# Minibinder changes against a CHAD domain-containing protein

The target was a CHAD domain-containing protein from Bacteroidota.

Target sequence: MKAVSLKQLKDELTHKSAAELKELCLHLSKFKKENKELLTYLLFESHDEERYILSVKEHVDVLFTEINTKSYFYIRKSVRKILTLTKKYIRYSKKKETEVELLLHFCAKLKEFKPSIKRSPRLQNTFDRQIILIKKAISTLHEDLQYDYQLEIENLLET

Starting binder: SSNMTPREEAEARRSLLRGIRKAAEELGMTQDEYVAWLERTAPGEPLARAMIEVQRQLRERKQQ

Here is the predicted structure of the unmutated complex.
Amino acid sequence: MKAVSLKQLKDELTHKSAAELKELCLHLSKFKKENKELLTYLLFESHDEERYILSVKEHVDVLFTEINTKSYFYIRKSVRKILTLTKKYIRYSKKKETEVELLLHFCAKLKEFKPSIKRSPRLQNTFDRQIILIKKAISTLHEDLQYDYQLEIENLLET
Amino acid sequence: SSNMTPREEAEARRSLLRGIRKAAEELGMTQDEYVAWLERTAPGEPLARAMIEVQRQLRERKQQ
Repeated sequence: MKAVSLKQLKDELTHKSAAELKELCLHLSKFKKENKELLTYLLFESHDEERYILSVKEHVDVLFTEINTKSYFYIRKSVRKILTLTKKYIRYSKKKETEVELLLHFCAKLKEFKPSIKRSPRLQNTFDRQIILIKKAISTLHEDLQYDYQLEIENLLET
Repeated sequence: SSNMTPREEAEARRSLLRGIRKAAEELGMTQDEYVAWLERTAPGEPLARAMIEVQRQLRERKQQ
């Protein structure tokens, strides 16, 4: 079954009462966990983006401490899951500054991780790919932030 | 503050810069105008002092 366009949804939603819109939002929240998480962000977190960023960074830190380090196979699997989760949190916000902050934090944690990612070409490639995305996102930010982020990337890349 | 890593210091500085930009935007002024306004109206407030200092440092870096 094909979904209607966003324009058609907008037109139909315009005719709904506040009570009807509330019930639609609750139904969507029950339908899928990610819908509930997005609504939670929009209602409770979006007005304090700095706090949101901090809470995601703290969660990512915990996840890195929980990685099974017995082999690079387990490390790679865990890192991929953390990156996927990080990108999910970025999608809820859709702000480029949040994208840069969270991806840069992920890269910093990955680079400091022991055992070193330098011994794993796949992990190094994961790191390098995120640096490329970060640089692209930085280019869309206010110039004052761009300079600061570029310096941090340079420091992070020093070996 | 004395125990912050360089990365943590950079994160805090960027947070302040974003705050300056947001506040200036909401008030319809430039970032330099906003910081000058803070300097006139709330120079003793810790957050205002931090914002003033970060903006000054940024201007010094850009002039080099």

Every structure and binding verdict here came from computation rather than measurement.

## Helix 1 and the acidic surface

The first candidate was R14I+R61L; predicted verdict: detrimental. Binder Arg14 had formed salt bridges with target Glu101, Asp148 and Glu152 and rested against Leu145 and Tyr149. Binder Arg61 had paired with target Asp148 and leaned on Tyr147. Without them, no reliable pose emerged. Removing two positive charges from an acidic interface was the likely cause, though the blame could not be divided.

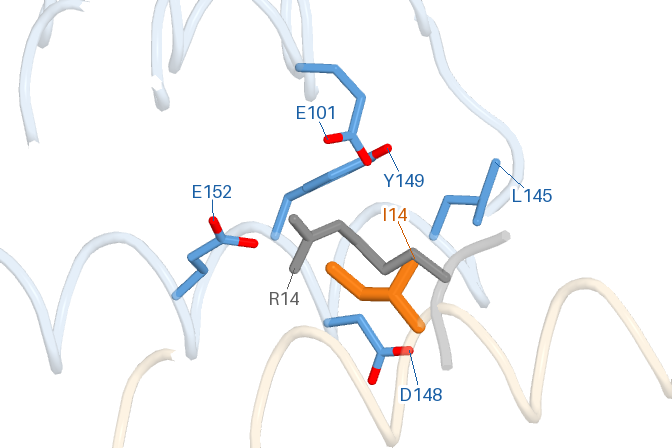
R14I beside target Glu101, Asp148 and Glu152, with the old side chain gray, the new one orange and target residues blue. In every panel, a dashed line is a polar contact in that particular model; the text counts only contacts that most of the models share.

In this binder, S15A boosted predicted binding. Binder Ser15 had hydrogen-bonded to target Glu50, which alanine only grazed. The contacts did not explain the gain, though alanine's preference for helices may have helped. This became the current lead.

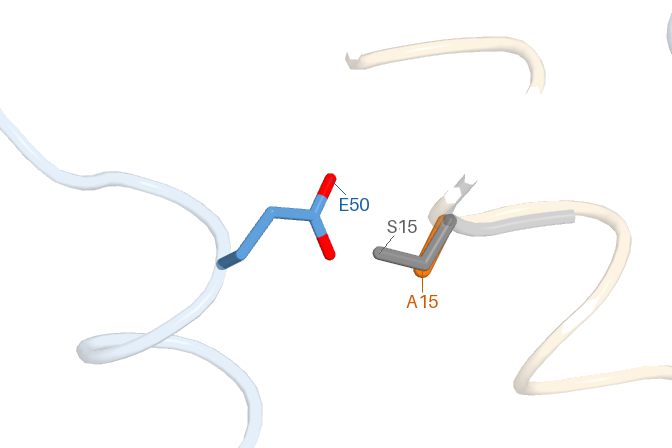
S15A beside target Glu50.

For R18A, predicted affinity fell far below the current lead. Binder Arg18 had bridged target Glu50 and Glu101, lain against Glu97 and hydrogen-bonded to Tyr149. Alanine offered neither the reach nor the charge, and the binder found no dependable placement.

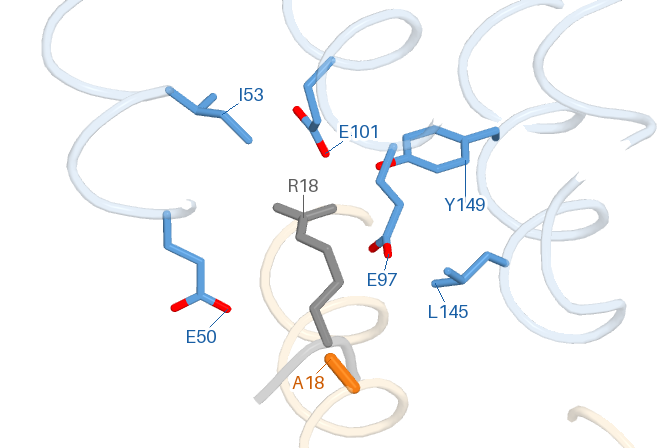
R18A near target Glu50, Glu97, Glu101 and Tyr149.

Next came R14K; predicted verdict: detrimental. In the current lead, binder Arg14 paired with target Glu101 and Glu152. Lysine preserved the charge, yet the pose became uncertain. This suggested a need for arginine's broad guanidinium group, which can donate hydrogen bonds in several directions.

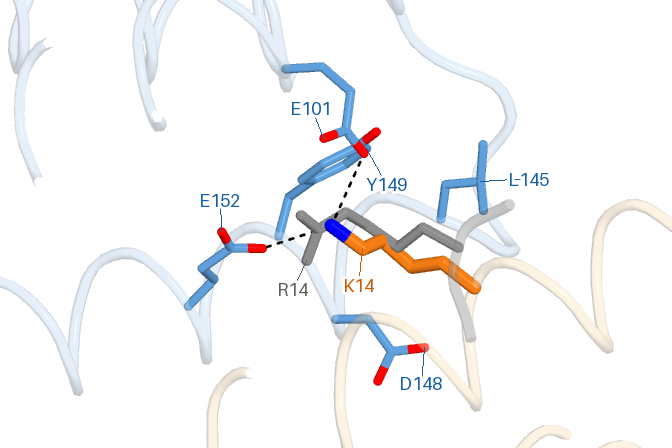
R14K near target Glu101, Tyr149 and Glu152.

Together, R7E+R18L sharply reduced predicted binding. Binder Arg7 had hydrogen-bonded to target His105 and rested on Ala108 and Glu152, while binder Arg18 had supplied the bridges to target Glu50 and Glu101. No convincing complex formed, and either change could have been responsible.

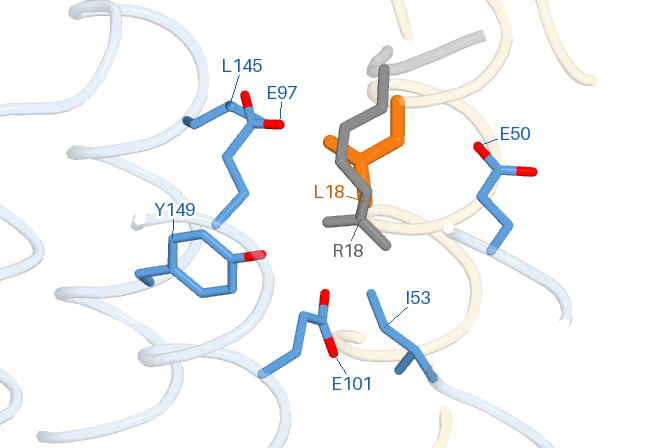
R18L near target Glu50, Glu97 and Glu101.

With L17D, predicted affinity declined from the current lead. Binder Leu17 had made a hydrophobic contact with target Leu145, and the aspartate version gave no trustworthy pose. A carboxylate was probably a poor neighbor for both that leucine and the target's nearby Asp144 and Asp148.

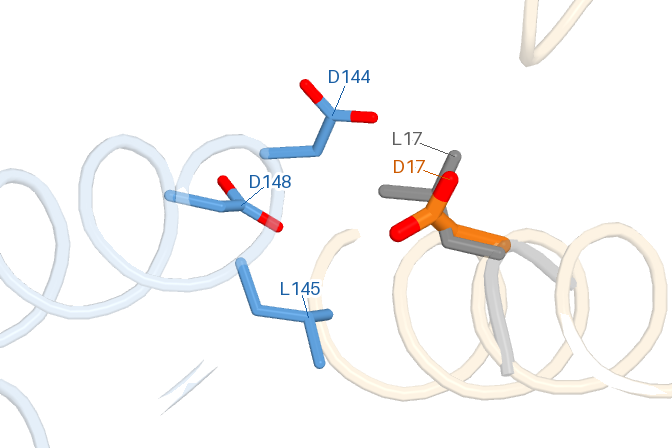
L17D near target Asp144, Leu145 and Asp148.

The R14T candidate followed; predicted verdict: detrimental. Binder Thr14 still touched target Asp148 and Tyr149 and hydrogen-bonded to Glu152, but arginine's salt bridges were gone. Binder Ala10 picked up a contact with target Glu152, while the links from binder Arg7 to target His105 and binder Glu11 to target Lys57 disappeared. A short polar group apparently could not replace arginine either.

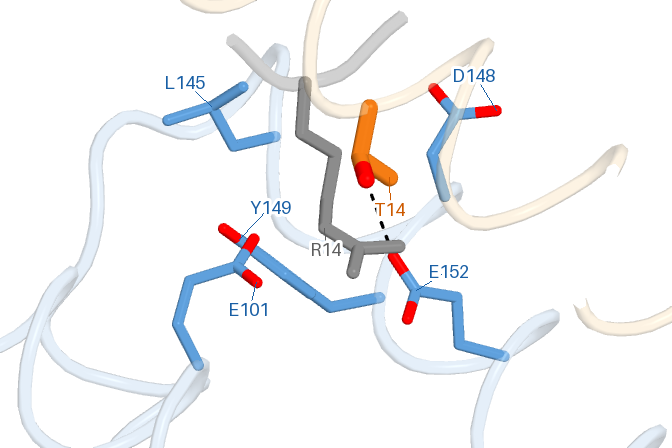
R14T near target Asp148, Tyr149 and Glu152.

On its own, R7E greatly reduced predicted binding. Binder Arg7's contacts with target His105, Ala108 and Glu152 gave way to an unresolved pose, plausibly because the new negative charge repelled Glu152. This change was therefore harmful even with binder Arg18 intact.

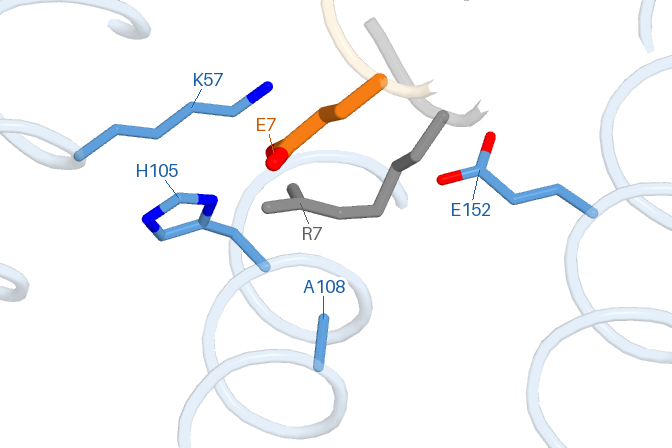
R7E near target His105, Ala108 and Glu152.

## Helices 2 and 3, around target Asp144 and Tyr147

For Q31T, predicted affinity rose far above the current lead. Binder Gln31 had only brushed target Asp144, whereas threonine hydrogen-bonded to it, as did binder Gln55. Binder Leu17 shifted from target Leu145 to Asp148, and binder Arg21 settled against target Glu97. The short, less flexible side chain probably held its hydroxyl where the carboxylate could use it. The current lead now carried S15A+Q31T.

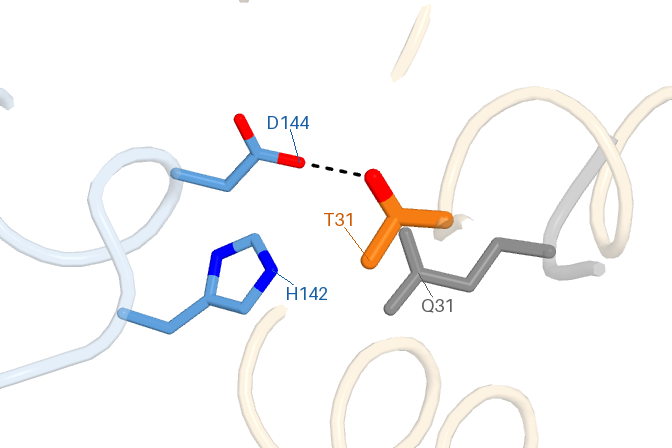
Q31T near target His142 and Asp144.

Then came W37Y; predicted verdict: inconsequential. Neither aromatic residue at this binder position made lasting contact with the target, consistent with the unchanged result. Trp37 stayed.

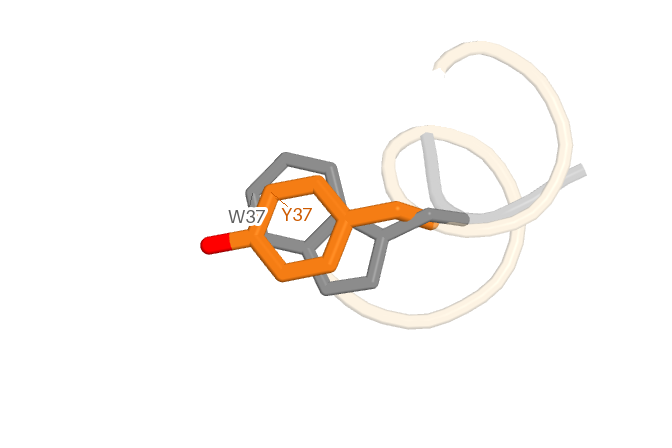
W37Y, with no target residue close enough to be drawn.

In this binder, E33Q+K62L boosted predicted binding. Binder position 33 made no stable target contact before or after. Binder Lys62 gave up a salt bridge with target Asp144, and the new leucine lay against target Tyr147, joined by binder Leu58. Binder Arg61 also lost its bridge to target Asp148. Hydrophobic cover for the tyrosine ring may have outweighed those losses, but removing Glu33's negative charge could also have helped. Neither change was isolated, and both entered the current lead.

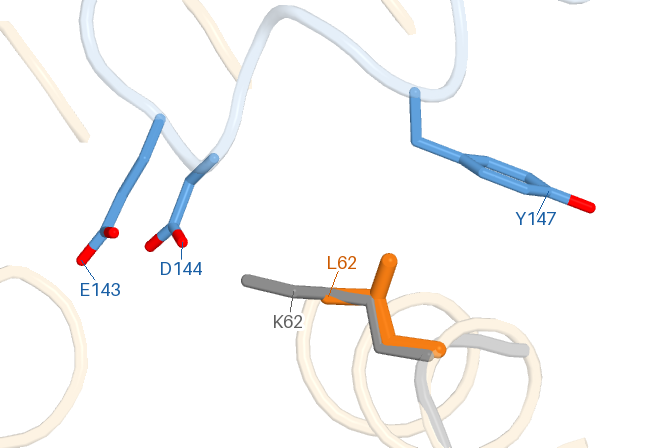
K62L near target Glu143, Asp144 and Tyr147.

## The contact faces of helices 1 and 3

With R13H+R18V, predicted affinity dropped far below the current lead. Binder Arg13 had paired with target Asp148, and binder Arg18 with target Glu50 and Glu101. Mostly neutral histidine and nonpolar valine were poorly equipped for those jobs, and no credible pose remained. The result echoed R18A, so it said little about position 13 itself.

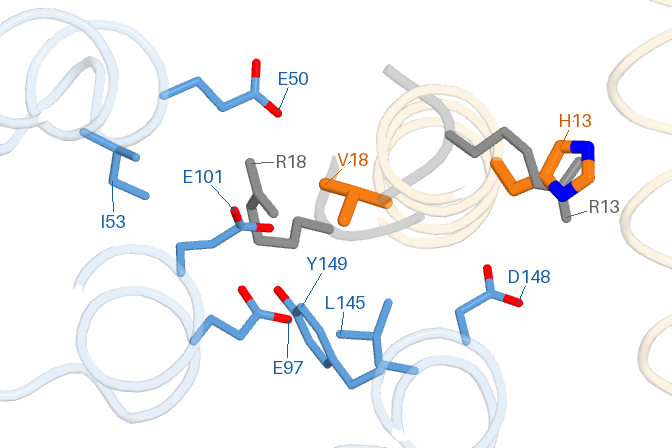
R13H+R18V near target Glu50, Glu101 and Asp148.

The next candidate was A15L+R18L; predicted verdict: strongly detrimental. Where binder Ala15 had skimmed target Glu50, leucine reached Glu50, Ile53, Leu54 and Glu101. Binder Leu18 still touched target Glu97 and Leu145, but lost both salt bridges and the Tyr149 hydrogen bond. Binder Arg21 swung from target Glu97 to His142 and Asp144. The extra packing apparently could not compensate for leaving target glutamates without their partner, although A15L was never tested alone.

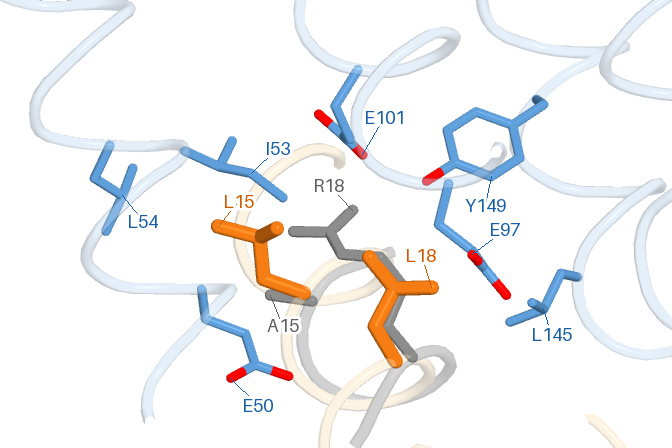
A15L+R18L near target Glu50, Ile53, Leu54 and Glu101.

Together, R13F+L17F greatly reduced predicted binding. Binder Phe13 hardly reached target Asp148, arginine's former salt-bridge partner. Binder position 17 moved from target Asp148 to Asp144 and Leu145, and binder Thr31 lost its hydrogen bond to Asp144. The rings may have nudged the binder out of place, and restored links from binder Arg7 to target His105 and binder Arg61 to target Asp148 did not rescue it.

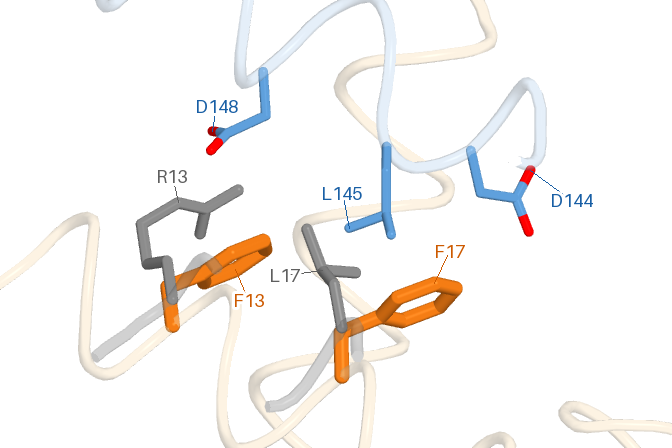
R13F+L17F near target Asp144, Leu145 and Asp148.

For L17M, predicted affinity fell far short of the current lead. Binder Met17 kept leucine's contact with target Asp148 and added Leu145. The same Arg7 and Arg61 links returned, but binder Thr31 again lost its bond to target Asp144, and binder Arg21 packed less against target Glu97. Hydrophobicity alone seemed insufficient, with leucine's shape perhaps setting the spacing for its neighbors.

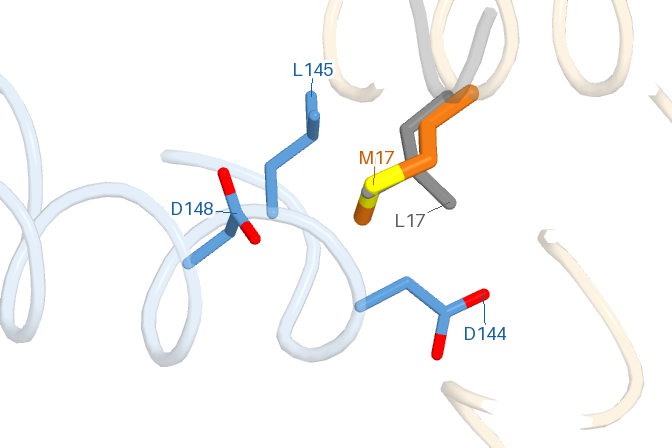
L17M near target Asp144, Leu145 and Asp148.

The L58I candidate came next; predicted verdict: strongly detrimental. Binder Leu58 had touched target Asp144 and Tyr147, while isoleucine kept only Asp144. Helix 1 also adjusted, with binder Arg14 gaining a bridge to target Asp148 and binder Arg21 easing off target Glu97. Branching closer to the backbone probably kept the side chain from covering the tyrosine.

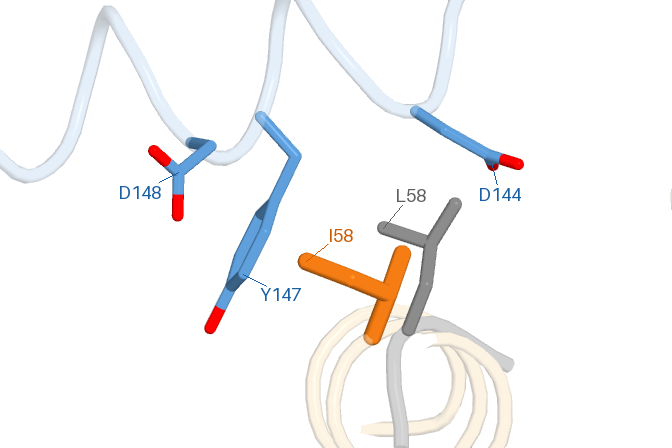
L58I near target Asp144, Tyr147 and Asp148.

## The whole interface

The best design carried S15A+Q31T+E33Q+K62L. Its predicted binding was far better than the starting binder's, and its interface was modelled with confidence.

Final binder: SSNMTPREEAEARRALLRGIRKAAEELGMTTDQYVAWLERTAPGEPLARAMIEVQRQLRERLQQ

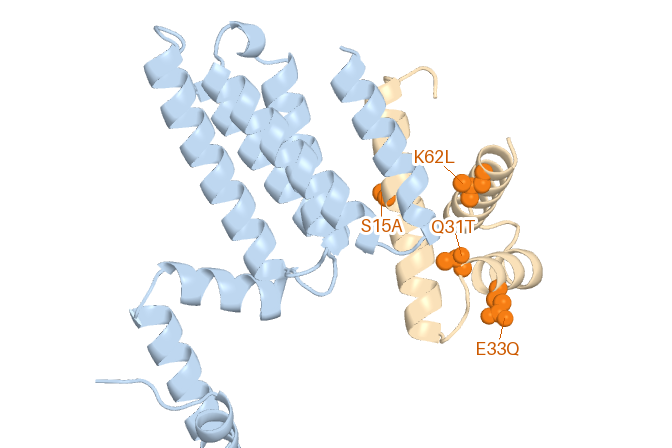
The final complex, with the target pale blue, the binder pale orange and side chains that differ from the start as orange spheres.

The predictions favored arginines along binder helix 1, facing the target's acidic surface. Arg18 paired with target Glu50 and Glu101, Arg14 with Glu101 and Glu152, and Arg7 with Glu152, each supported by single changes. Arg13 and Arg21 paired with target Asp148 and Glu97, though neither was tested alone.

Elsewhere, the models favored precise fit: alanine over serine at binder position 15, leucine at 17, a threonine hydroxyl at 31 for target Asp144, and leucine at 58 against target Tyr147. Leucine at 62 joined that patch, although its benefit was seen only alongside E33Q.

The changes to avoid, by these predictions, were acidic residues at binder positions 7 and 17, replacements for Arg14 or Arg18, and even the seemingly mild swaps R14K, L17M and L58I.